The target is a zinc-ribbon domain-containing protein from Eubacteriales, or possibly one domain of it. Its site comprises two helical stretches and the loop between them, and the binder was a 65-residue minibinder.

Target sequence: MDLNRILDAGVEVAQSVKVAAVDLADKGKRQVELLNAQNKLARAQRQLGALVYSLIRSGEENRELVDKYVQAIAAIEAEIDRIKAQPEFTPAAASAEKAERHCPQCGAEVEEDALFCHRCGAQL

Starting binder: SEDLEEILRELREQEGMSEEEFERFLEVVREKMGDPDSPKVRVLRDLIESGYPEIALDYLEFLAQ

Backbone model:
Amino acid sequence: MDLNRILDAGVEVAQSVKVAAVDLADKGKRQVELLNAQNKLARAQRQLGALVYSLIRSGEENRELVDKYVQAIAAIEAEIDRIKAQPEFTPAAASAEKAERHCPQCGAEVEEDALFCHRCGAQL
Amino acid sequence: SEDLEEILRELREQEGMSEEEFERFLEVVREKMGDPDSPKVRVLRDLIESGYPEIALDYLEFLAQ
């Protein structure tokens, strides 16, 4: 699809387009934040693995240092949870019922196209 | 020893260790890690060679306490 044709077709209603564009930009920002946090998590997990492997291979122990790296992982996991819990762009959009879907078994919020509940495993 | 000083010199270059920090860690290594085959020296070397000089620095700081 030619970008110029997409732009020509999509620029008709200024107010509706402004709201949609801001919502899309906010979701993009959240996606970048999440990716960065996930990369930090992967790095922290590798750091813990390297430390523990090196200690065990050498017959050494250092629970305090290991715990420091375990706590760093937990902090990054909490950051990821916070990013995922951020409200959508506007309260009206959040209450628009456009993607809220709940598992009939456990009540967990599930993704629109999910085949199984991520919390309890119920088929949706 | 010569091997231990080389390890610290490499770590200094990678992590930007100050001259005062280098001398402090060199003294810790001489006092507590004495020979290149000690388990603590092996941990330090292993972390540096595996690409984790930041963890090697944390390990040294713990040992210096």

The binder's helices 3 and 4 and their connecting loop faced the target from R43 to Y69. All structures were computed, and every statement about binding is a prediction from a modeled interface, not a measurement.

The first mutant carried L57A in binder helix 4, where the leucine had no steady contact with the target. It was a poorer predicted binder than the starting design. Alanine made no contact either, so the interface offered no explanation, though the leucine may have supported the binder's fold.

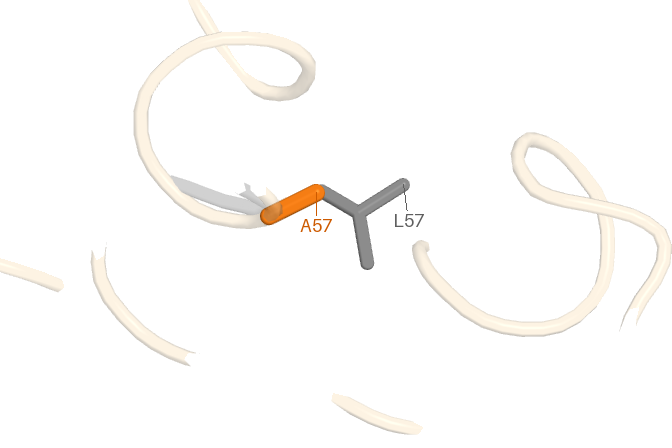
L57A, with no target residue close enough to draw; close-ups show old side chains in gray, new ones in orange and target residues in blue. In every panel, a dashed line is a polar contact in that particular model; the text counts only contacts that most of the models share.

F62S replaced a helix 4 phenylalanine that rested against the target's N62 and E64. This was expected to enhance affinity, and the mutant became the current lead. Serine hydrogen-bonded to the target's N62, suggesting that a small hydroxyl suited this polar edge better than an aromatic ring.

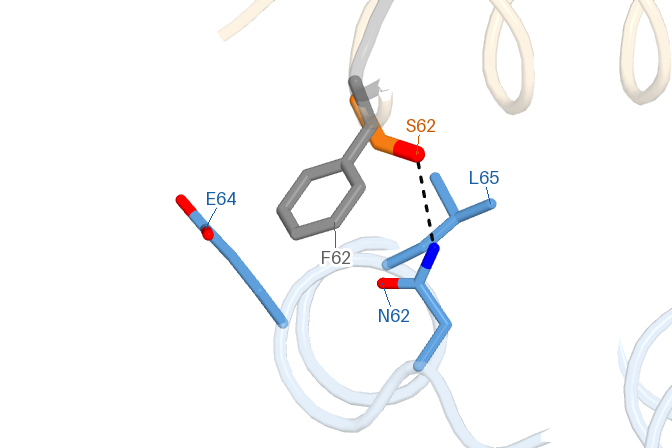
F62S beside the target's N62, E64 and L65.

K40N and D58W came together. Binder K40, in helix 3, had formed a salt bridge with the target's E60, while D58, in helix 4, paired with the target's K68 and hydrogen-bonded to Y69. The mutant was a far poorer predicted binder than the current lead and could not be placed reliably. Losing charge pairs on both helices was a plausible cause.

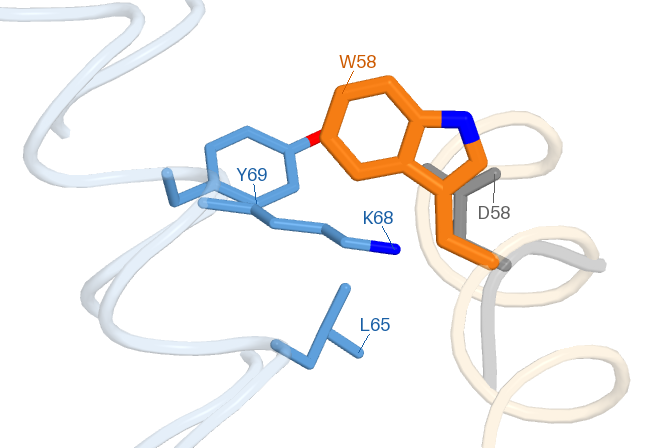
D58W with the target's L65, K68 and Y69.

D58W was also combined with V43N, replacing a helix 3 valine that nestled against the target's S54, L55 and E60. A large reduction in affinity was expected, and no dependable pose emerged. The tryptophan shared with the previous mutant was a natural suspect, but it was never tested alone.

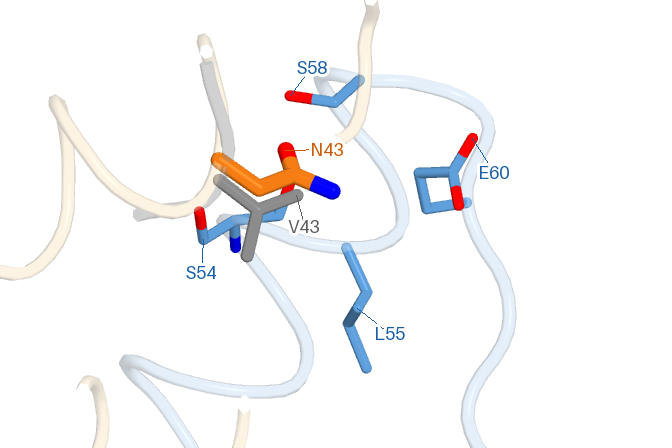
V43N, overlaid on the current lead's pose, with the target's S54, L55, S58 and E60.

F25K in helix 2 and V41A in helix 3 changed residues with no lasting target contact. The result was a better predicted binder, and both replacements joined F62S in the current lead. Neither new side chain engaged the target, so the contacts did not explain the gain or show which replacement mattered.

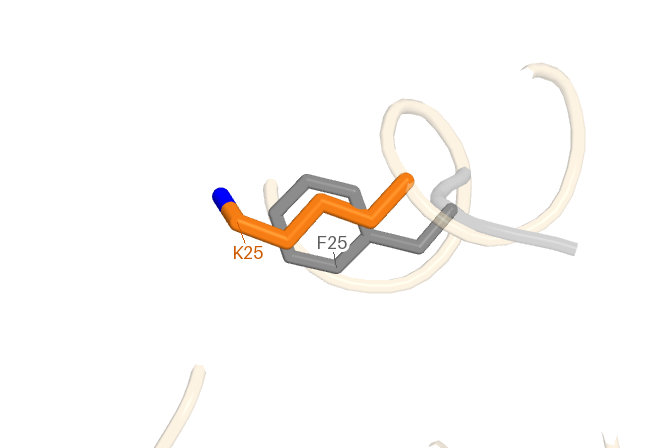
F25K, with no target residue near enough to draw.

The next mutant paired D46V with L57A. Binder D46, in helix 3, had hydrogen-bonded to the target's S54 and formed a salt bridge with R57; binder L57 lay off the interface. The pair was expected to reduce affinity sharply, and the binding pose was uncertain. Valine could make neither polar interaction, which may have compounded the cost already seen for L57A.

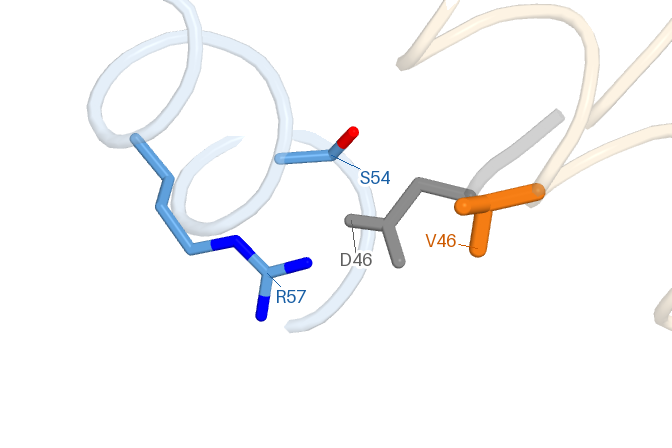
D46V, overlaid on the current lead's pose, with the target's S54 and R57.

D46E lengthened that same partner of the target's S54 and R57, while Y59K replaced a helix 4 tyrosine lying against the target's L65. This was a much poorer predicted binder, with no trustworthy placement. Glutamate kept the charge, so its extra reach, the loss of the aromatic ring, or both could have been responsible.

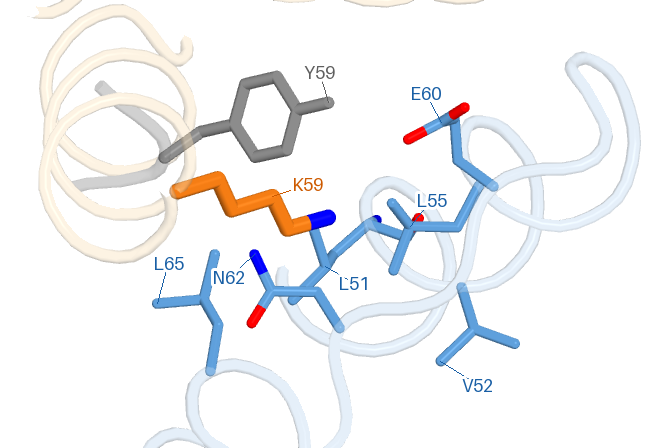
Y59K, overlaid on the current lead's pose, among the target's L51, V52, L55, E60, N62 and L65.

V43Q and D46R altered neighboring turns of helix 3, where valine met the target's S54, L55 and E60 and aspartate engaged S54 and R57. Affinity was expected to fall steeply. Glutamine hydrogen-bonded to the target's S54 and S58, but the new arginine sat close to the target's R57, and binder P39 lost touch with the target's E60. Repulsion between the arginines may have outweighed the new hydrogen bonds.

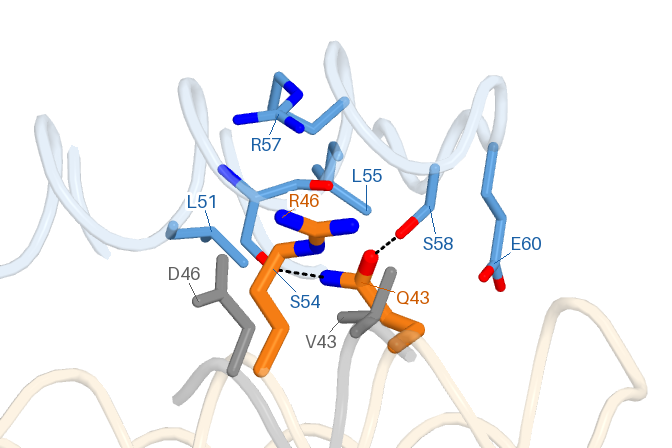
V43Q and D46R with the target's L51, S54, L55, R57, S58 and E60.

R42Q replaced a helix 3 arginine that only grazed the target's S58. Predicted binding was essentially unchanged, and the current lead was kept. Glutamine brushed the target's S54 and S58, and the backbone of binder V43 gained a hydrogen bond to S54. Position 42 appeared peripheral.

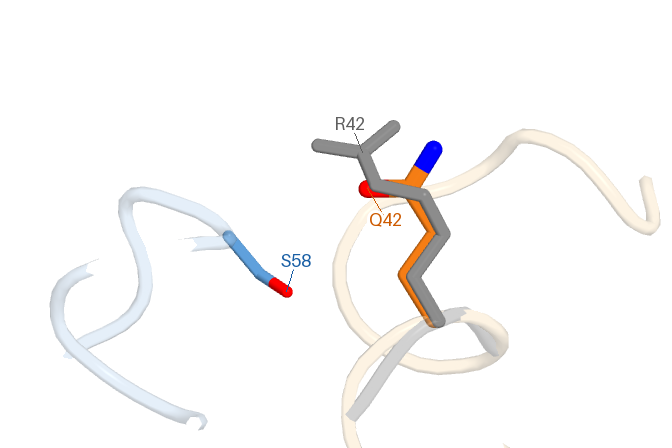
R42Q near the target's S58.

K40L and R42S removed the lysine paired with the target's E60 and the arginine skimming S58. The mutant was a far poorer predicted binder and lacked a credible pose. Since position 42 had accepted glutamine, the missing salt bridge was the likelier cause, although K40 was never replaced alone.

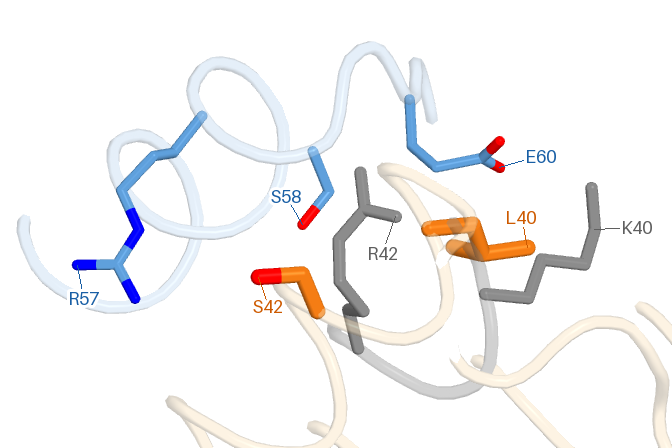
K40L and R42S, overlaid on the current lead's pose, with the target's R57, S58 and E60.

R42L, at that lightly touching position, accompanied Y52L, which replaced a loop tyrosine spread across the target's R46, Q47 and A50. Little change in affinity was expected, and neither was retained. Binder L52 reached only Q47, but binder L47 shifted from the target's S54 to A50, and the backbone of binder I55 hydrogen-bonded to Q47. These adjustments may have compensated for the missing ring.

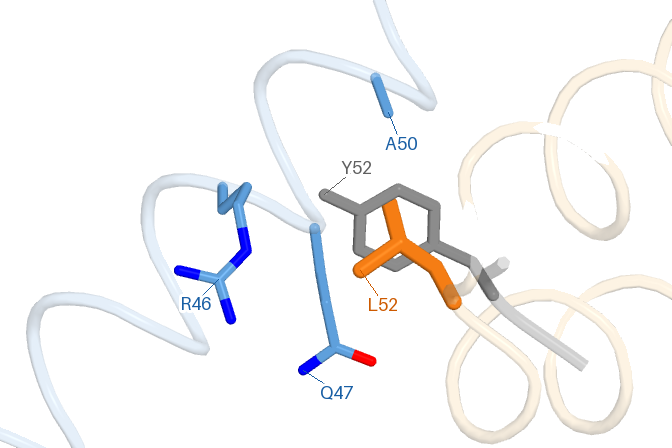
Y52L beside the target's R46, Q47 and A50.

D46N neutralized the aspartate that engaged the target's S54 and R57, and I55D put a charge in helix 4 where isoleucine contacted the target's Q47, L51 and Y69. The mutant was a comparable predicted binder, so the current lead stood. Asparagine kept the S54 hydrogen bond, and binder D55 hydrogen-bonded to the target's Y69 and L51 backbone. The salt bridges to the target's R57 and K68 both disappeared, so the new hydrogen bonds may have offset them.

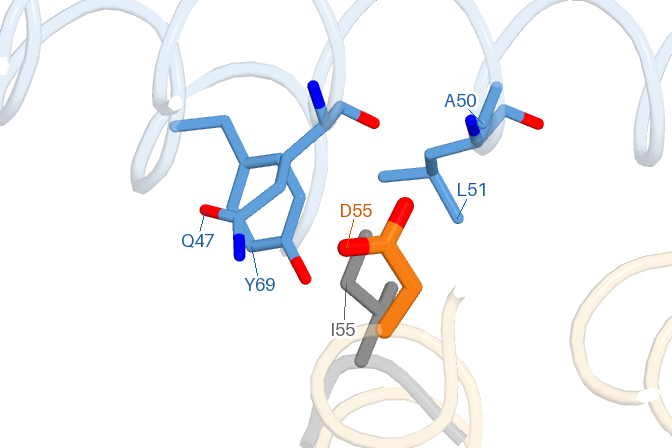
I55D among the target's Q47, A50, L51 and Y69.

E54Y and L63H both lay in helix 4, where the glutamate hydrogen-bonded to the target's Q47 and the leucine lightly brushed N62. Together they were expected to reduce affinity greatly. Tyrosine made only glancing contact with the target's Y69, as did histidine with E60 and N62. The lost Q47 bond probably contributed, though the histidine could have too.

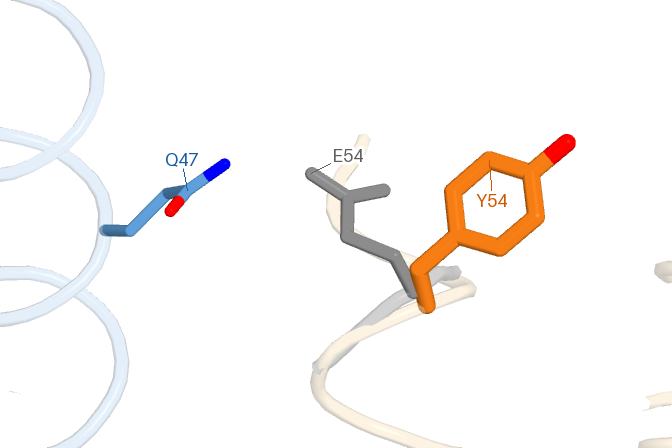
E54Y near the target's Q47.

I55R, on its own, replaced the isoleucine set against the target's Q47, L51 and Y69. It was a much poorer predicted binder, and its position on the target was unresolved. Given that aspartate had been tolerated here alongside D46N, arginine's length or positive charge seemed a likelier problem than polarity itself.

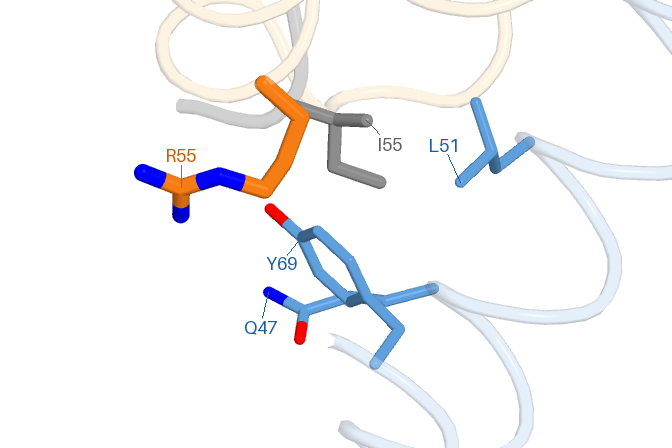
I55R, overlaid on the current lead's pose, with the target's Q47, L51 and Y69.

P39K changed a helix 3 proline resting against the target's E60. Expected affinity stayed about level, and the replacement was not adopted. Lysine touched E60 without forming a salt bridge, which may be why its charge added nothing.

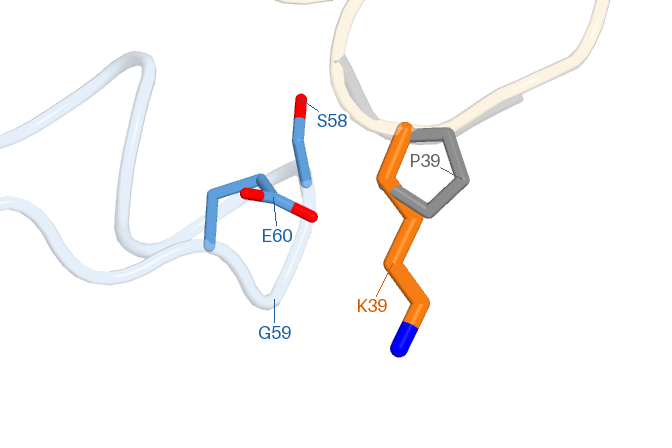
P39K beside the target's S58, G59 and E60.

V43H and E54L replaced the valine against the target's S54, L55 and E60 and the glutamate bonded to Q47. This mutant was a poorer predicted binder. Histidine kept the valine's contacts and hydrogen-bonded to S54, but leucine found no steady partner, and binder Y52 also lost the target's Q47. That retreat from Q47 was a plausible cause.

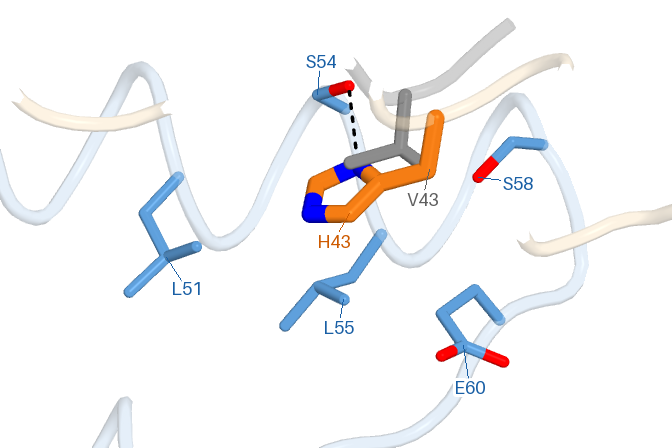
V43H among the target's L51, S54, L55, S58 and E60.

E54D shortened the acidic side chain bonded to the target's Q47. Predicted binding was about the same, leaving the current lead in place. Aspartate preserved the hydrogen bond and formed a salt bridge with the target's R43, as glutamate had in the starting design. Either acid seemed adequate.

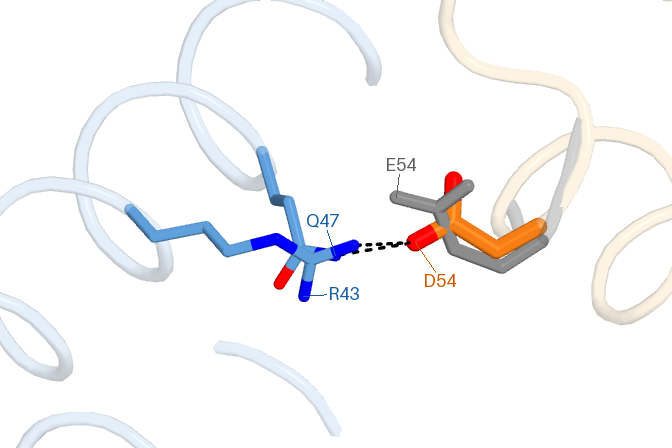
E54D with the target's R43 and Q47.

The best design overall carried F25K, V41A and F62S. It was a better predicted binder than the start, with a confidently modeled interface.

Final binder: SEDLEEILRELREQEGMSEEEFERKLEVVREKMGDPDSPKARVLRDLIESGYPEIALDYLESLAQ

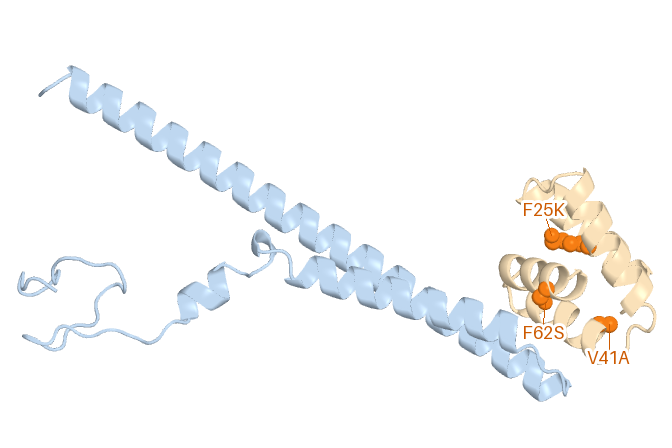
The final complex, with the target pale blue, the binder pale orange and side chains differing from the start as orange spheres.

For this target, the predictions favored nonpolar contacts bordered by well-matched polar groups. In binder helix 3, that meant lysine at 40 for the target's E60, valine at 43 against S54 and L55, and aspartate or possibly asparagine at 46 for S54. In helix 4, they favored an acid at 54 for the target's Q47, isoleucine or possibly aspartate at 55 near L51 and Y69, aspartate at 58 for K68 and Y69, tyrosine at 59 against L65, and serine at 62 for N62. Binder positions 39, 42 and 52 tolerated some change, while K25, A41 and L57 were worth keeping despite lying off the interface.

The clearest things to avoid were arginine at binder position 55 and alanine at 57. Removing the lysine at 40, or placing arginine at 46, tryptophan at 58 or a nonacidic residue at 54, was also disfavored, though that evidence came only from paired replacements.